Q: The target is a bacterial Tir chaperone family protein, and the binder is a nanobody.

Target sequence: MVNDYLRRFASASELDVSPLDEDGYAEVSRGSAKVGVNVLEEHGVLLLLSRIMDVPKEEREGFYRRLLELNFLVTSDAAFAIDRDRDAVYLRAHRRLSGLDYEEFEDLLGKVAEVADEWDDRLAELFPRD

Starting nanobody: QVQLVESGGGLVQAGGSLRLSCAASGSIFSSYLAGWYRQAPGKQRELVAAIFLSGNTTYADSVKGRFTLSRDNAKNTVYLQMNSLKPEDTAVYYCNVLYFRPYWGQGTQVTVSS

This is the structural model for those sequences.
Amino acid sequence: MVNDYLRRFASASELDVSPLDEDGYAEVSRGSAKVGVNVLEEHGVLLLLSRIMDVPKEEREGFYRRLLELNFLVTSDAAFAIDRDRDAVYLRAHRRLSGLDYEEFEDLLGKVAEVADEWDDRLAELFPRD
Amino acid sequence: QVQLVESGGGLVQAGGSLRLSCAASGSIFSSYLAGWYRQAPGKQRELVAAIFLSGNTTYADSVKGRFTLSRDNAKNTVYLQMNSLKPEDTAVYYCNVLYFRPYWGQGTQVTVSS
Repeated sequence: MVNDYLRRFASASELDVSPLDEDGYAEVSRGSAKVGVNVLEEHGVLLLLSRIMDVPKEEREGFYRRLLELNFLVTSDAAFAIDRDRDAVYLRAHRRLSGLDYEEFEDLLGKVAEVADEWDDRLAELFPRD
Repeated sequence: QVQLVESGGGLVQAGGSLRLSCAASGSIFSSYLAGWYRQAPGKQRELVAAIFLSGNTTYADSVKGRFTLSRDNAKNTVYLQMNSLKPEDTAVYYCNVLYFRPYWGQGTQVTVSS
């Protein structure tokens, strides 16, 4: 199911899409963004993750506020989140596999890829890493 | 890059217990899930137990009540306590951790003799 959706998405979007491997993992690239696609069939979950940038050392409170504002305005069913272990920002989306059709898959994956590609550079400009 | 090293496997008589450990090379606190799969000869790999970042746990029906999954984030280690072992539990057990992608250990053999 999802492997067919990935193939259709690759054809329609012309983005660089790897096939789903035996662990249920694939990658989609759009510009500077790379989206990890995790199909967790045993758990009935689709998990999308894209690394955005390291959390800056300065202006962290303003940075966190901007991430929350973006989550309200631009990420739709995805969200910016912080990986504590790596002190890095990811764009994250989570969906149940049950009832997932191609239109929902395309919308979600496309949005994650688009937002990640747009905001990885823009956030770094607003909050430079030293 | 996370490396996972399983330990604690071996040969045990039916009804016995083993504790599997999976040590990670780095912090696993923010992993989406961590857990154990197993694969017996000629069979497909199957989920045994998983713990999610939320704290929710899932167990395969065949091990529910006998196996207990736990996580020690300070030691970057996931444990599987296996009690009341049966010959049907004989398999290679693989540790699995999911960050932005899945990571797997090399596996540890568990053999339960009758």

How does the starting design sit on the target?

A: The complexes described here are computed models, and every binding outcome is a prediction drawn from them, not a measurement. Numbering runs sequentially along each chain, with no antibody scheme.

In the binder's CDR1, Ser27, Phe29 and Ser30 meet the target's Asp83, Arg84 and Asp85, while binder Tyr32 rests against target Leu40, Leu47 and His94. Phe52 of CDR2 and the framework's Tyr37 and Leu47 cover the target's helical Glu42 and His43. CDR3, from Leu98 to Pro102, crosses target strands bearing Tyr25, Asn38, Leu40 and Leu49. Framework Arg45 and Trp104 reach target Asp23.

Q: What does the swap F29Y do in CDR1?

A: Predicted binding is essentially unchanged. Like phenylalanine, tyrosine lies against target Arg84 and hydrogen bonds through its backbone to target Asp85. It adds a hydrogen bond to Arg84, with no evident benefit. The starting design remains the current lead.

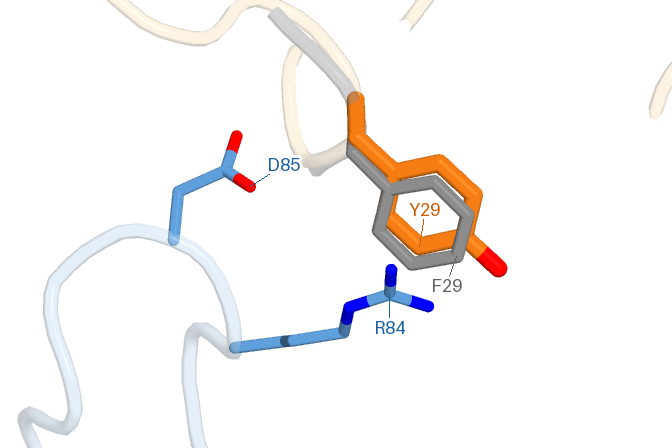
F29Y, with the old side chain in gray, the new one in orange, and target Arg84 and Asp85 in blue. Only one of the repeated predictions is pictured each time, with dashes for its possible hydrogen bonds; the text goes by what most predictions agree on, which may be fewer bonds.

Q: How does F52S+F100V fare, in CDR2 and CDR3?

A: It reduces predicted binding and is set aside. In the current lead, Phe52 touches target His43, and Phe100 touches target Leu49 and Tyr90. With both rings replaced by smaller groups, the candidate cannot be placed reliably, and neither swap can be blamed alone.

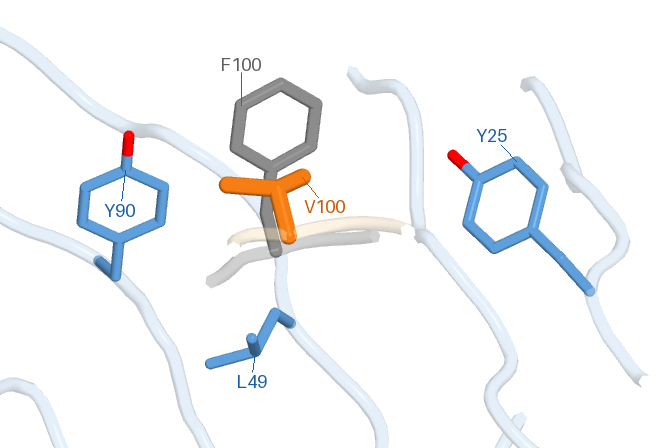
F100V with target Tyr25, Leu49 and Tyr90.

Q: What about L98E+Y99I, side by side in CDR3?

A: Predicted binding is greatly reduced, so the current lead stays. Binder Leu98 normally meets target Leu40, and binder Tyr99 hydrogen bonds to target Asp85. The candidate's own contacts are uncertain. Putting a charge against a leucine could be costly, as could losing the hydroxyl, but the pair does not separate these effects.

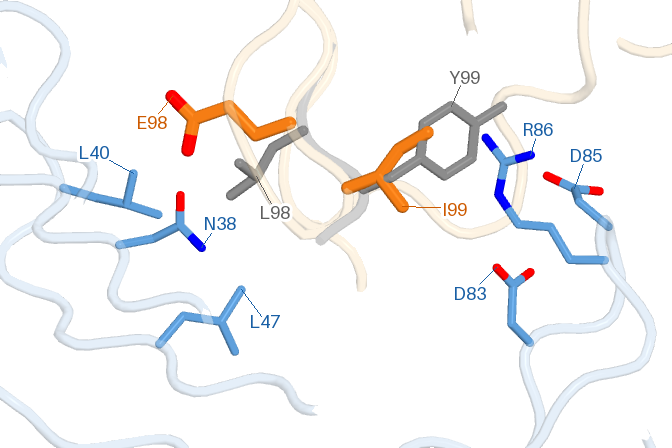
L98E+Y99I laid onto the earlier pose, with target Asn38, Leu40, Leu47, Asp83, Asp85 and Arg86.

Q: And L98I alone?

A: This leaves predicted binding about the same. Isoleucine touches target Leu40 as leucine does, suggesting that an aliphatic side chain of this size fits with either branching pattern. The current lead keeps Leu98.

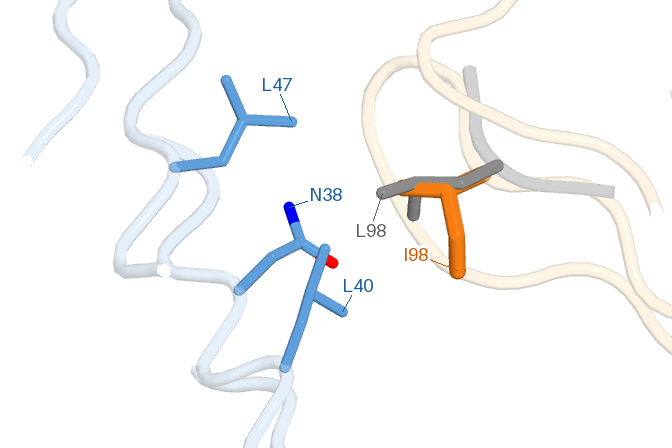
L98I with target Asn38, Leu40 and Leu47.

Q: What happens with F29V+L33S in CDR1?

A: There is a large reduction in predicted binding, and neither swap is kept. The binder gives up the ring that lies against target Arg84, along with a leucine that only grazes target Leu40 and His43. No trustworthy arrangement emerges, and either loss could contribute.

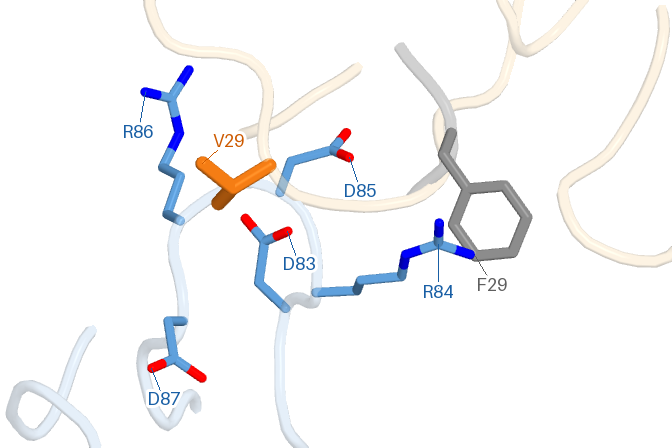
F29V laid onto the earlier pose, with the target stretch from Asp83 to Asp87.

Q: How does F29L compare with the current lead?

A: Predicted binding is reduced, so Phe29 stays. Leucine is still hydrophobic, but the model is too uncertain to show whether the contacts with target Arg84 and Asp85 survive. Since tyrosine is tolerated and both aliphatic candidates lose ground, a flat ring probably suits the arginine best.

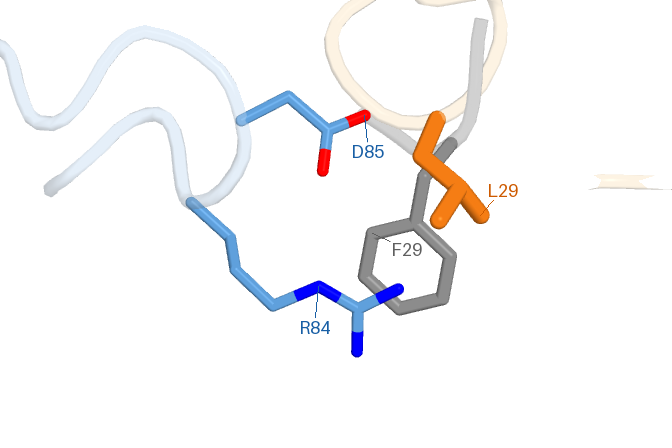
F29L with target Arg84 and Asp85.

Q: What does F100G do in CDR3?

A: It improves predicted binding, and this candidate becomes the current lead. Glycine gives up the ring's contacts with target Leu49 and Tyr90 but keeps the backbone hydrogen bond to target Asn38. Lost contacts do not explain a gain, though less bulk or a freer backbone may let the loop settle more comfortably.

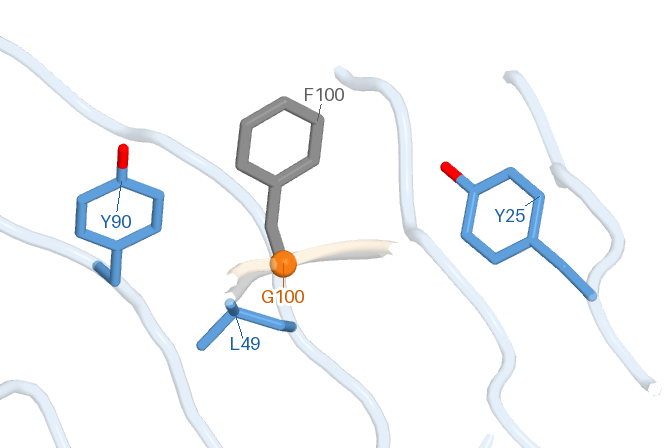
F100G with target Tyr25, Leu49 and Tyr90.

Q: With Gly100 in place, what comes of S30V+R101H?

A: Predicted binding is sharply reduced, and the pair is dropped. In the current lead, Ser30 hydrogen bonds to target Asp83 and, through its backbone, to Asp85, while Arg101 lies along target Tyr25. Valine lacks the hydroxyl, and histidine is shorter than arginine and mostly neutral. Either could matter, but the candidate has no dependable pose to inspect.

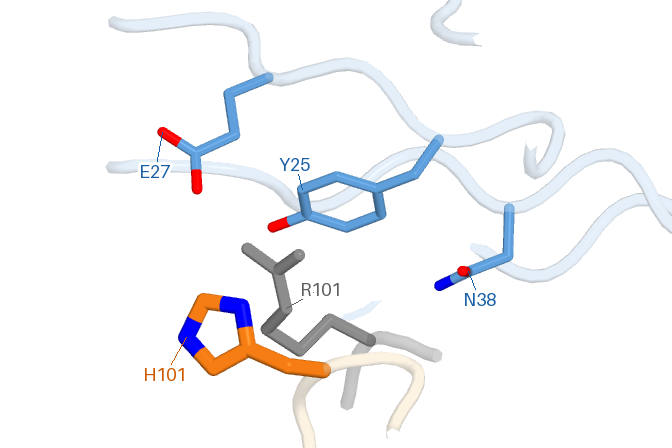
R101H laid onto the earlier pose, with target Tyr25, Glu27 and Asn38.

Q: And P102D, further along CDR3?

A: That swap reduces predicted binding and is not kept. Binder Pro102 sits against target Asp23 and Tyr25. With aspartate, the nanobody adopts a different pose, where the new residue forms a salt bridge with target Arg122 but lies near the like charge of target Glu118. Repulsion from Asp23 may disfavor the original placement.

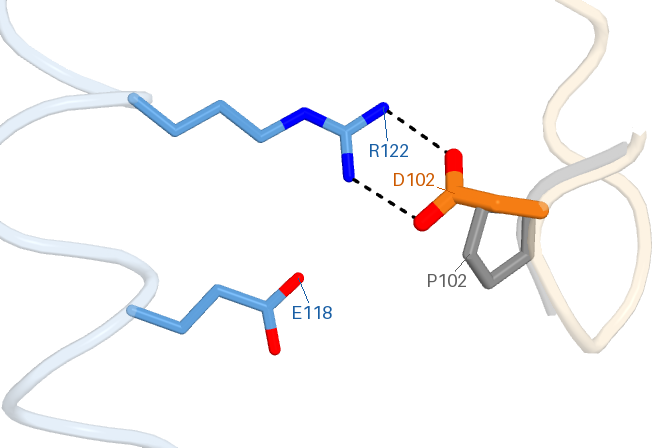
P102D with the old binder laid onto the new pose, beside target Glu118 and Arg122.

Q: What does R101N do by itself?

A: Predicted binding is greatly reduced, so Arg101 stays. Its contact with target Tyr25 gives way to a complex too uncertain to read. Asparagine is short and neutral, so arginine's reach or its charge, both useful against an aromatic ring, may be what is missing.

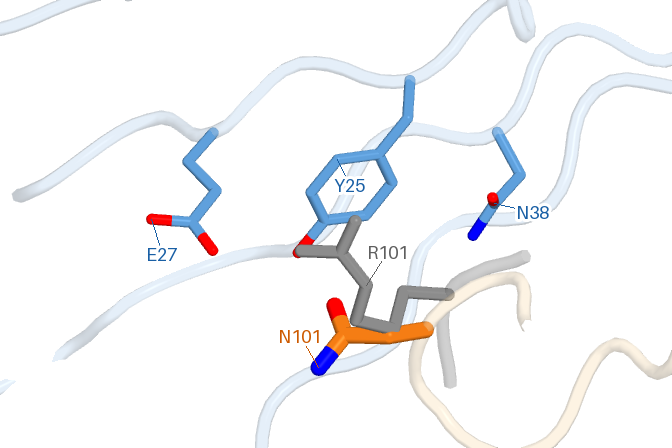
R101N laid onto the earlier pose, with target Tyr25, Glu27 and Asn38.

Q: How about L98F?

A: The result is a steep reduction in predicted binding. The current lead retains Leu98, which nestles against target Asn38 and Leu40, whereas the candidate finds no convincing placement. Taken with the isoleucine and glutamate candidates, this suggests a site that takes a medium hydrophobic group but has little room for a ring.

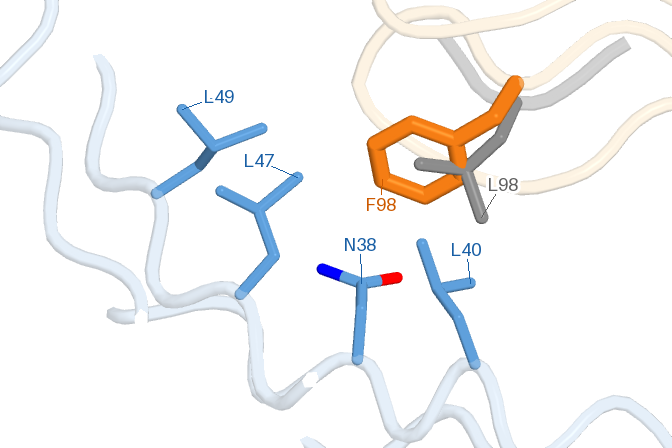
L98F with target Asn38, Leu40, Leu47 and Leu49.

Q: What is the outcome for R101Y?

A: Predicted binding is again greatly reduced, and the current lead stands. Tyrosine could in principle stack on target Tyr25 in place of arginine, but no reliable model supports that. Candidates with histidine, asparagine and tyrosine here all fare poorly, which points to a need for a long, positive side chain.

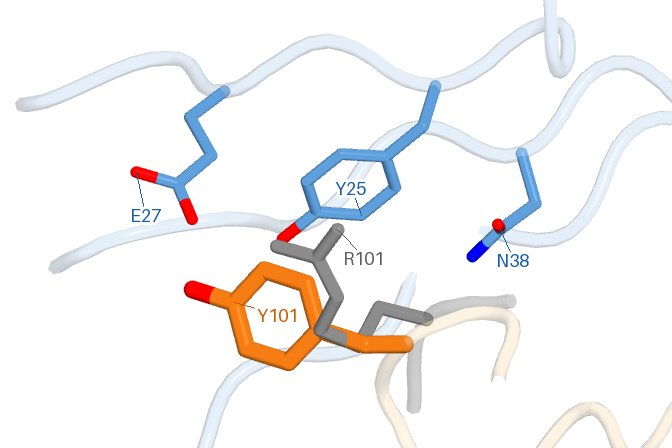
R101Y laid onto the earlier pose, with target Tyr25, Glu27 and Asn38.

Q: What happens with Y99K+P102R in CDR3?

A: Predicted binding is improved, and both swaps join Gly100 in the current lead. Binder Tyr99 hydrogen bonds to target Asp83 and Asp85; lysine forms salt bridges with them instead, despite lying near positive target Arg86. Binder position 102 trades proline's contacts with target Asp23 and Tyr25 for a salt bridge to target Glu42.

Elsewhere, binder Ser30 gains hydrogen bonds to target Asp85, and binder Leu98 reaches target Leu47. Binder Tyr32 loses target His94, and binder Arg45 loses its bridge to target Asp23. Better charge matching plausibly outweighs those losses, though neither swap can take the credit alone.

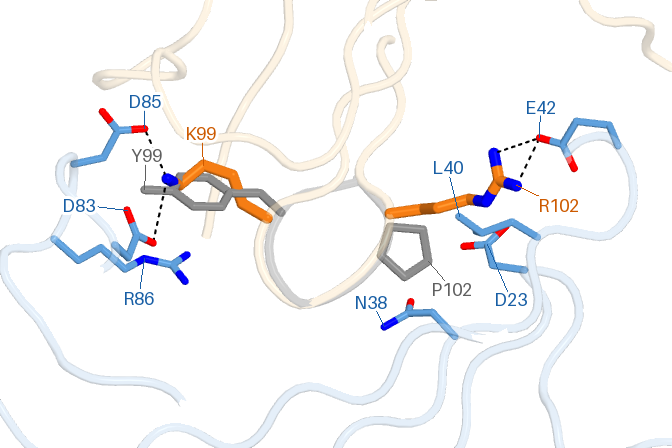
Y99K+P102R with target residues including Asp23, Glu42, Asp83, Asp85 and Arg86.

Q: And F52L in CDR2?

A: This improves predicted binding and is carried into the current lead. Leucine keeps phenylalanine's contact with target His43, and binder Leu33 now settles against that histidine too. A trimmer hydrophobic group may allow a closer fit to the helix. The earlier serine may be too small or polar, but its partner swap clouds that comparison.

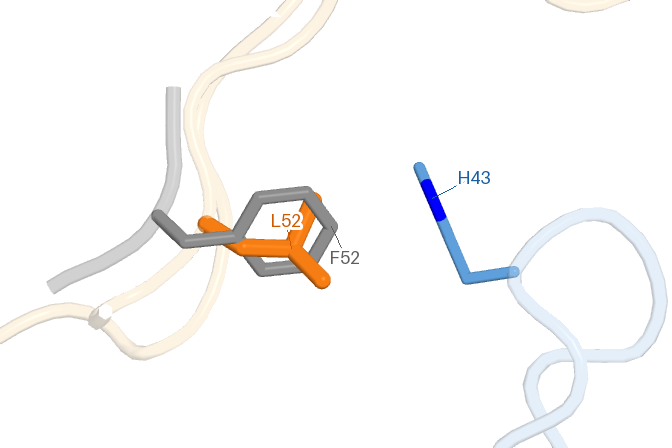
F52L with target His43.

Q: What does G100F do, restoring the original residue in this new setting?

A: Predicted binding is reduced, so Gly100 stays. The backbone hydrogen bond to target Asn38 persists, the ring touches target Asp83, Arg86 and Tyr90, and binder Lys99 no longer has its charge close to Arg86. These apparent gains do not explain the result, but glycine outperforms phenylalanine in both settings.

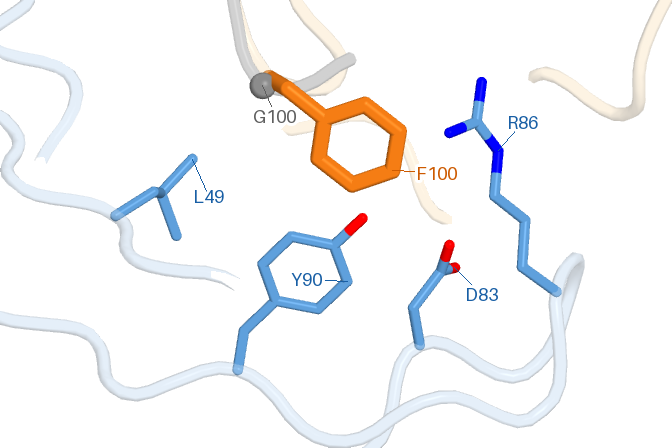
G100F with target Leu49, Asp83, Arg86 and Tyr90.

Q: How does Y32R fare in CDR1?

A: It greatly reduces predicted binding and is discarded. Binder Tyr32 covers target Leu40 and Leu47, and with arginine the nanobody's position becomes uncertain. Those hydrophobic strand residues probably offer a charged group little compensation for leaving water.

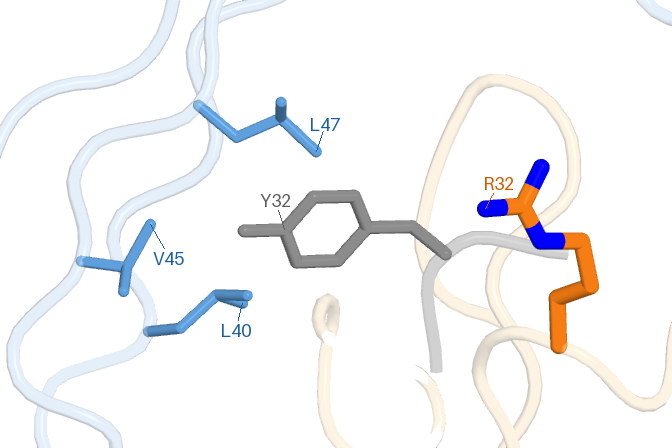
Y32R laid onto the earlier pose, with target Leu40, Val45 and Leu47.

Q: What about S27R in the same loop?

A: Predicted binding is roughly unchanged, and the current lead keeps Ser27. Serine hydrogen bonds to target Asp85. Arginine still touches that residue but forms no salt bridge and approaches positive target Arg84, while binder Lys99 loses some close contact with Asp85. Position 27 seems fairly tolerant.

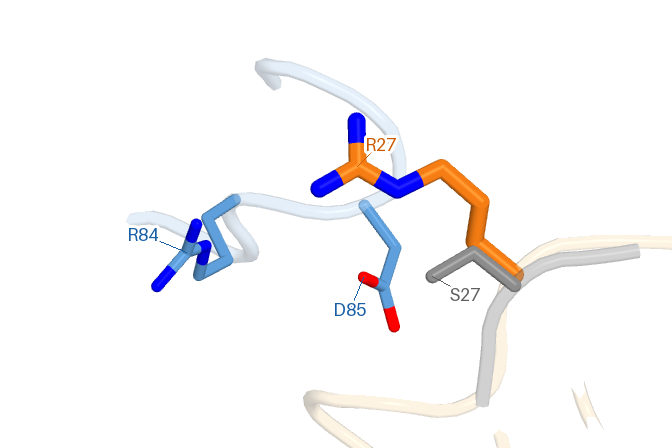
S27R with target Arg84 and Asp85.

Q: And S30R?

A: Here predicted binding is sharply reduced, so Ser30 stays. Serine hydrogen bonds to target Asp83 and to both the side chain and backbone of target Asp85. Arginine replaces this network with a salt bridge to Asp85 and presses against the like-charged target Arg84. Binder Phe29 also loses its hold on Arg84 and Asp85. The larger residue seems to disrupt a close fit that the salt bridge cannot make up for.

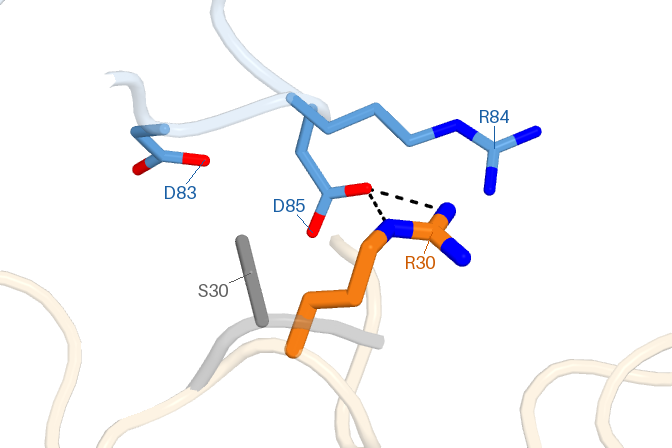
S30R with target Asp83, Arg84 and Asp85.

Q: Which design is best overall?

A: It is the one carrying F52L+Y99K+F100G+P102R. Its predicted binding is greatly improved over the start, and its interface is modelled with confidence.

Final sequence: QVQLVESGGGLVQAGGSLRLSCAASGSIFSSYLAGWYRQAPGKQRELVAAILLSGNTTYADSVKGRFTLSRDNAKNTVYLQMNSLKPEDTAVYYCNVLKGRRYWGQGTQVTVSS

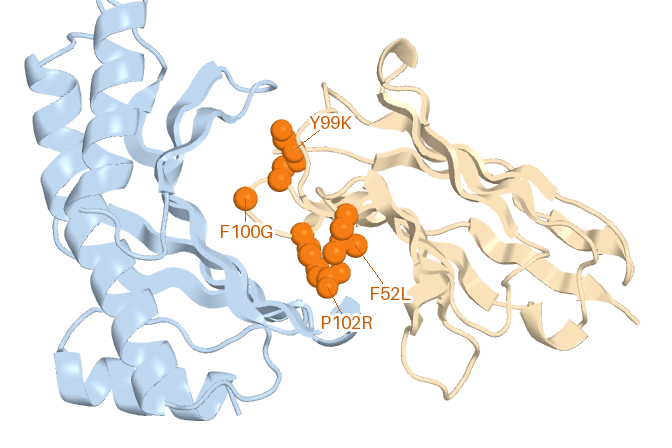
The whole final complex, with the target in pale blue, the binder in pale orange and the changed side chains of F52L+Y99K+F100G+P102R as orange spheres.

Q: What does this target want from a binder?

A: The predictions favor positive CDR3 side chains facing the target's acidic residues. Binder Lys99 pairs with target Asp83 and Asp85, and binder Arg102 with target Glu42, although their benefit is only seen together. Binder Arg101 lies against target Tyr25 and, in the final model, forms salt bridges with target Asp21 and Asp23.

Over target Leu40 and Leu47, they favor the binder's Tyr32 and a leucine or isoleucine at 98. Glycine suits binder position 100, where the backbone bonds to target Asn38, and leucine suits 52, beside target His43. The target stretch from Asp83 to Asp85 is best met by an aromatic ring at binder position 29 and a small, hydrogen-bonding serine at 30.

On the binder, the predictions argue against phenylalanine at 98 or 100, aspartate at 102, and replacing Arg101. They also disfavor arginine at 30 or 32: positive charge appears to help only where it has both an acidic partner and room to fit.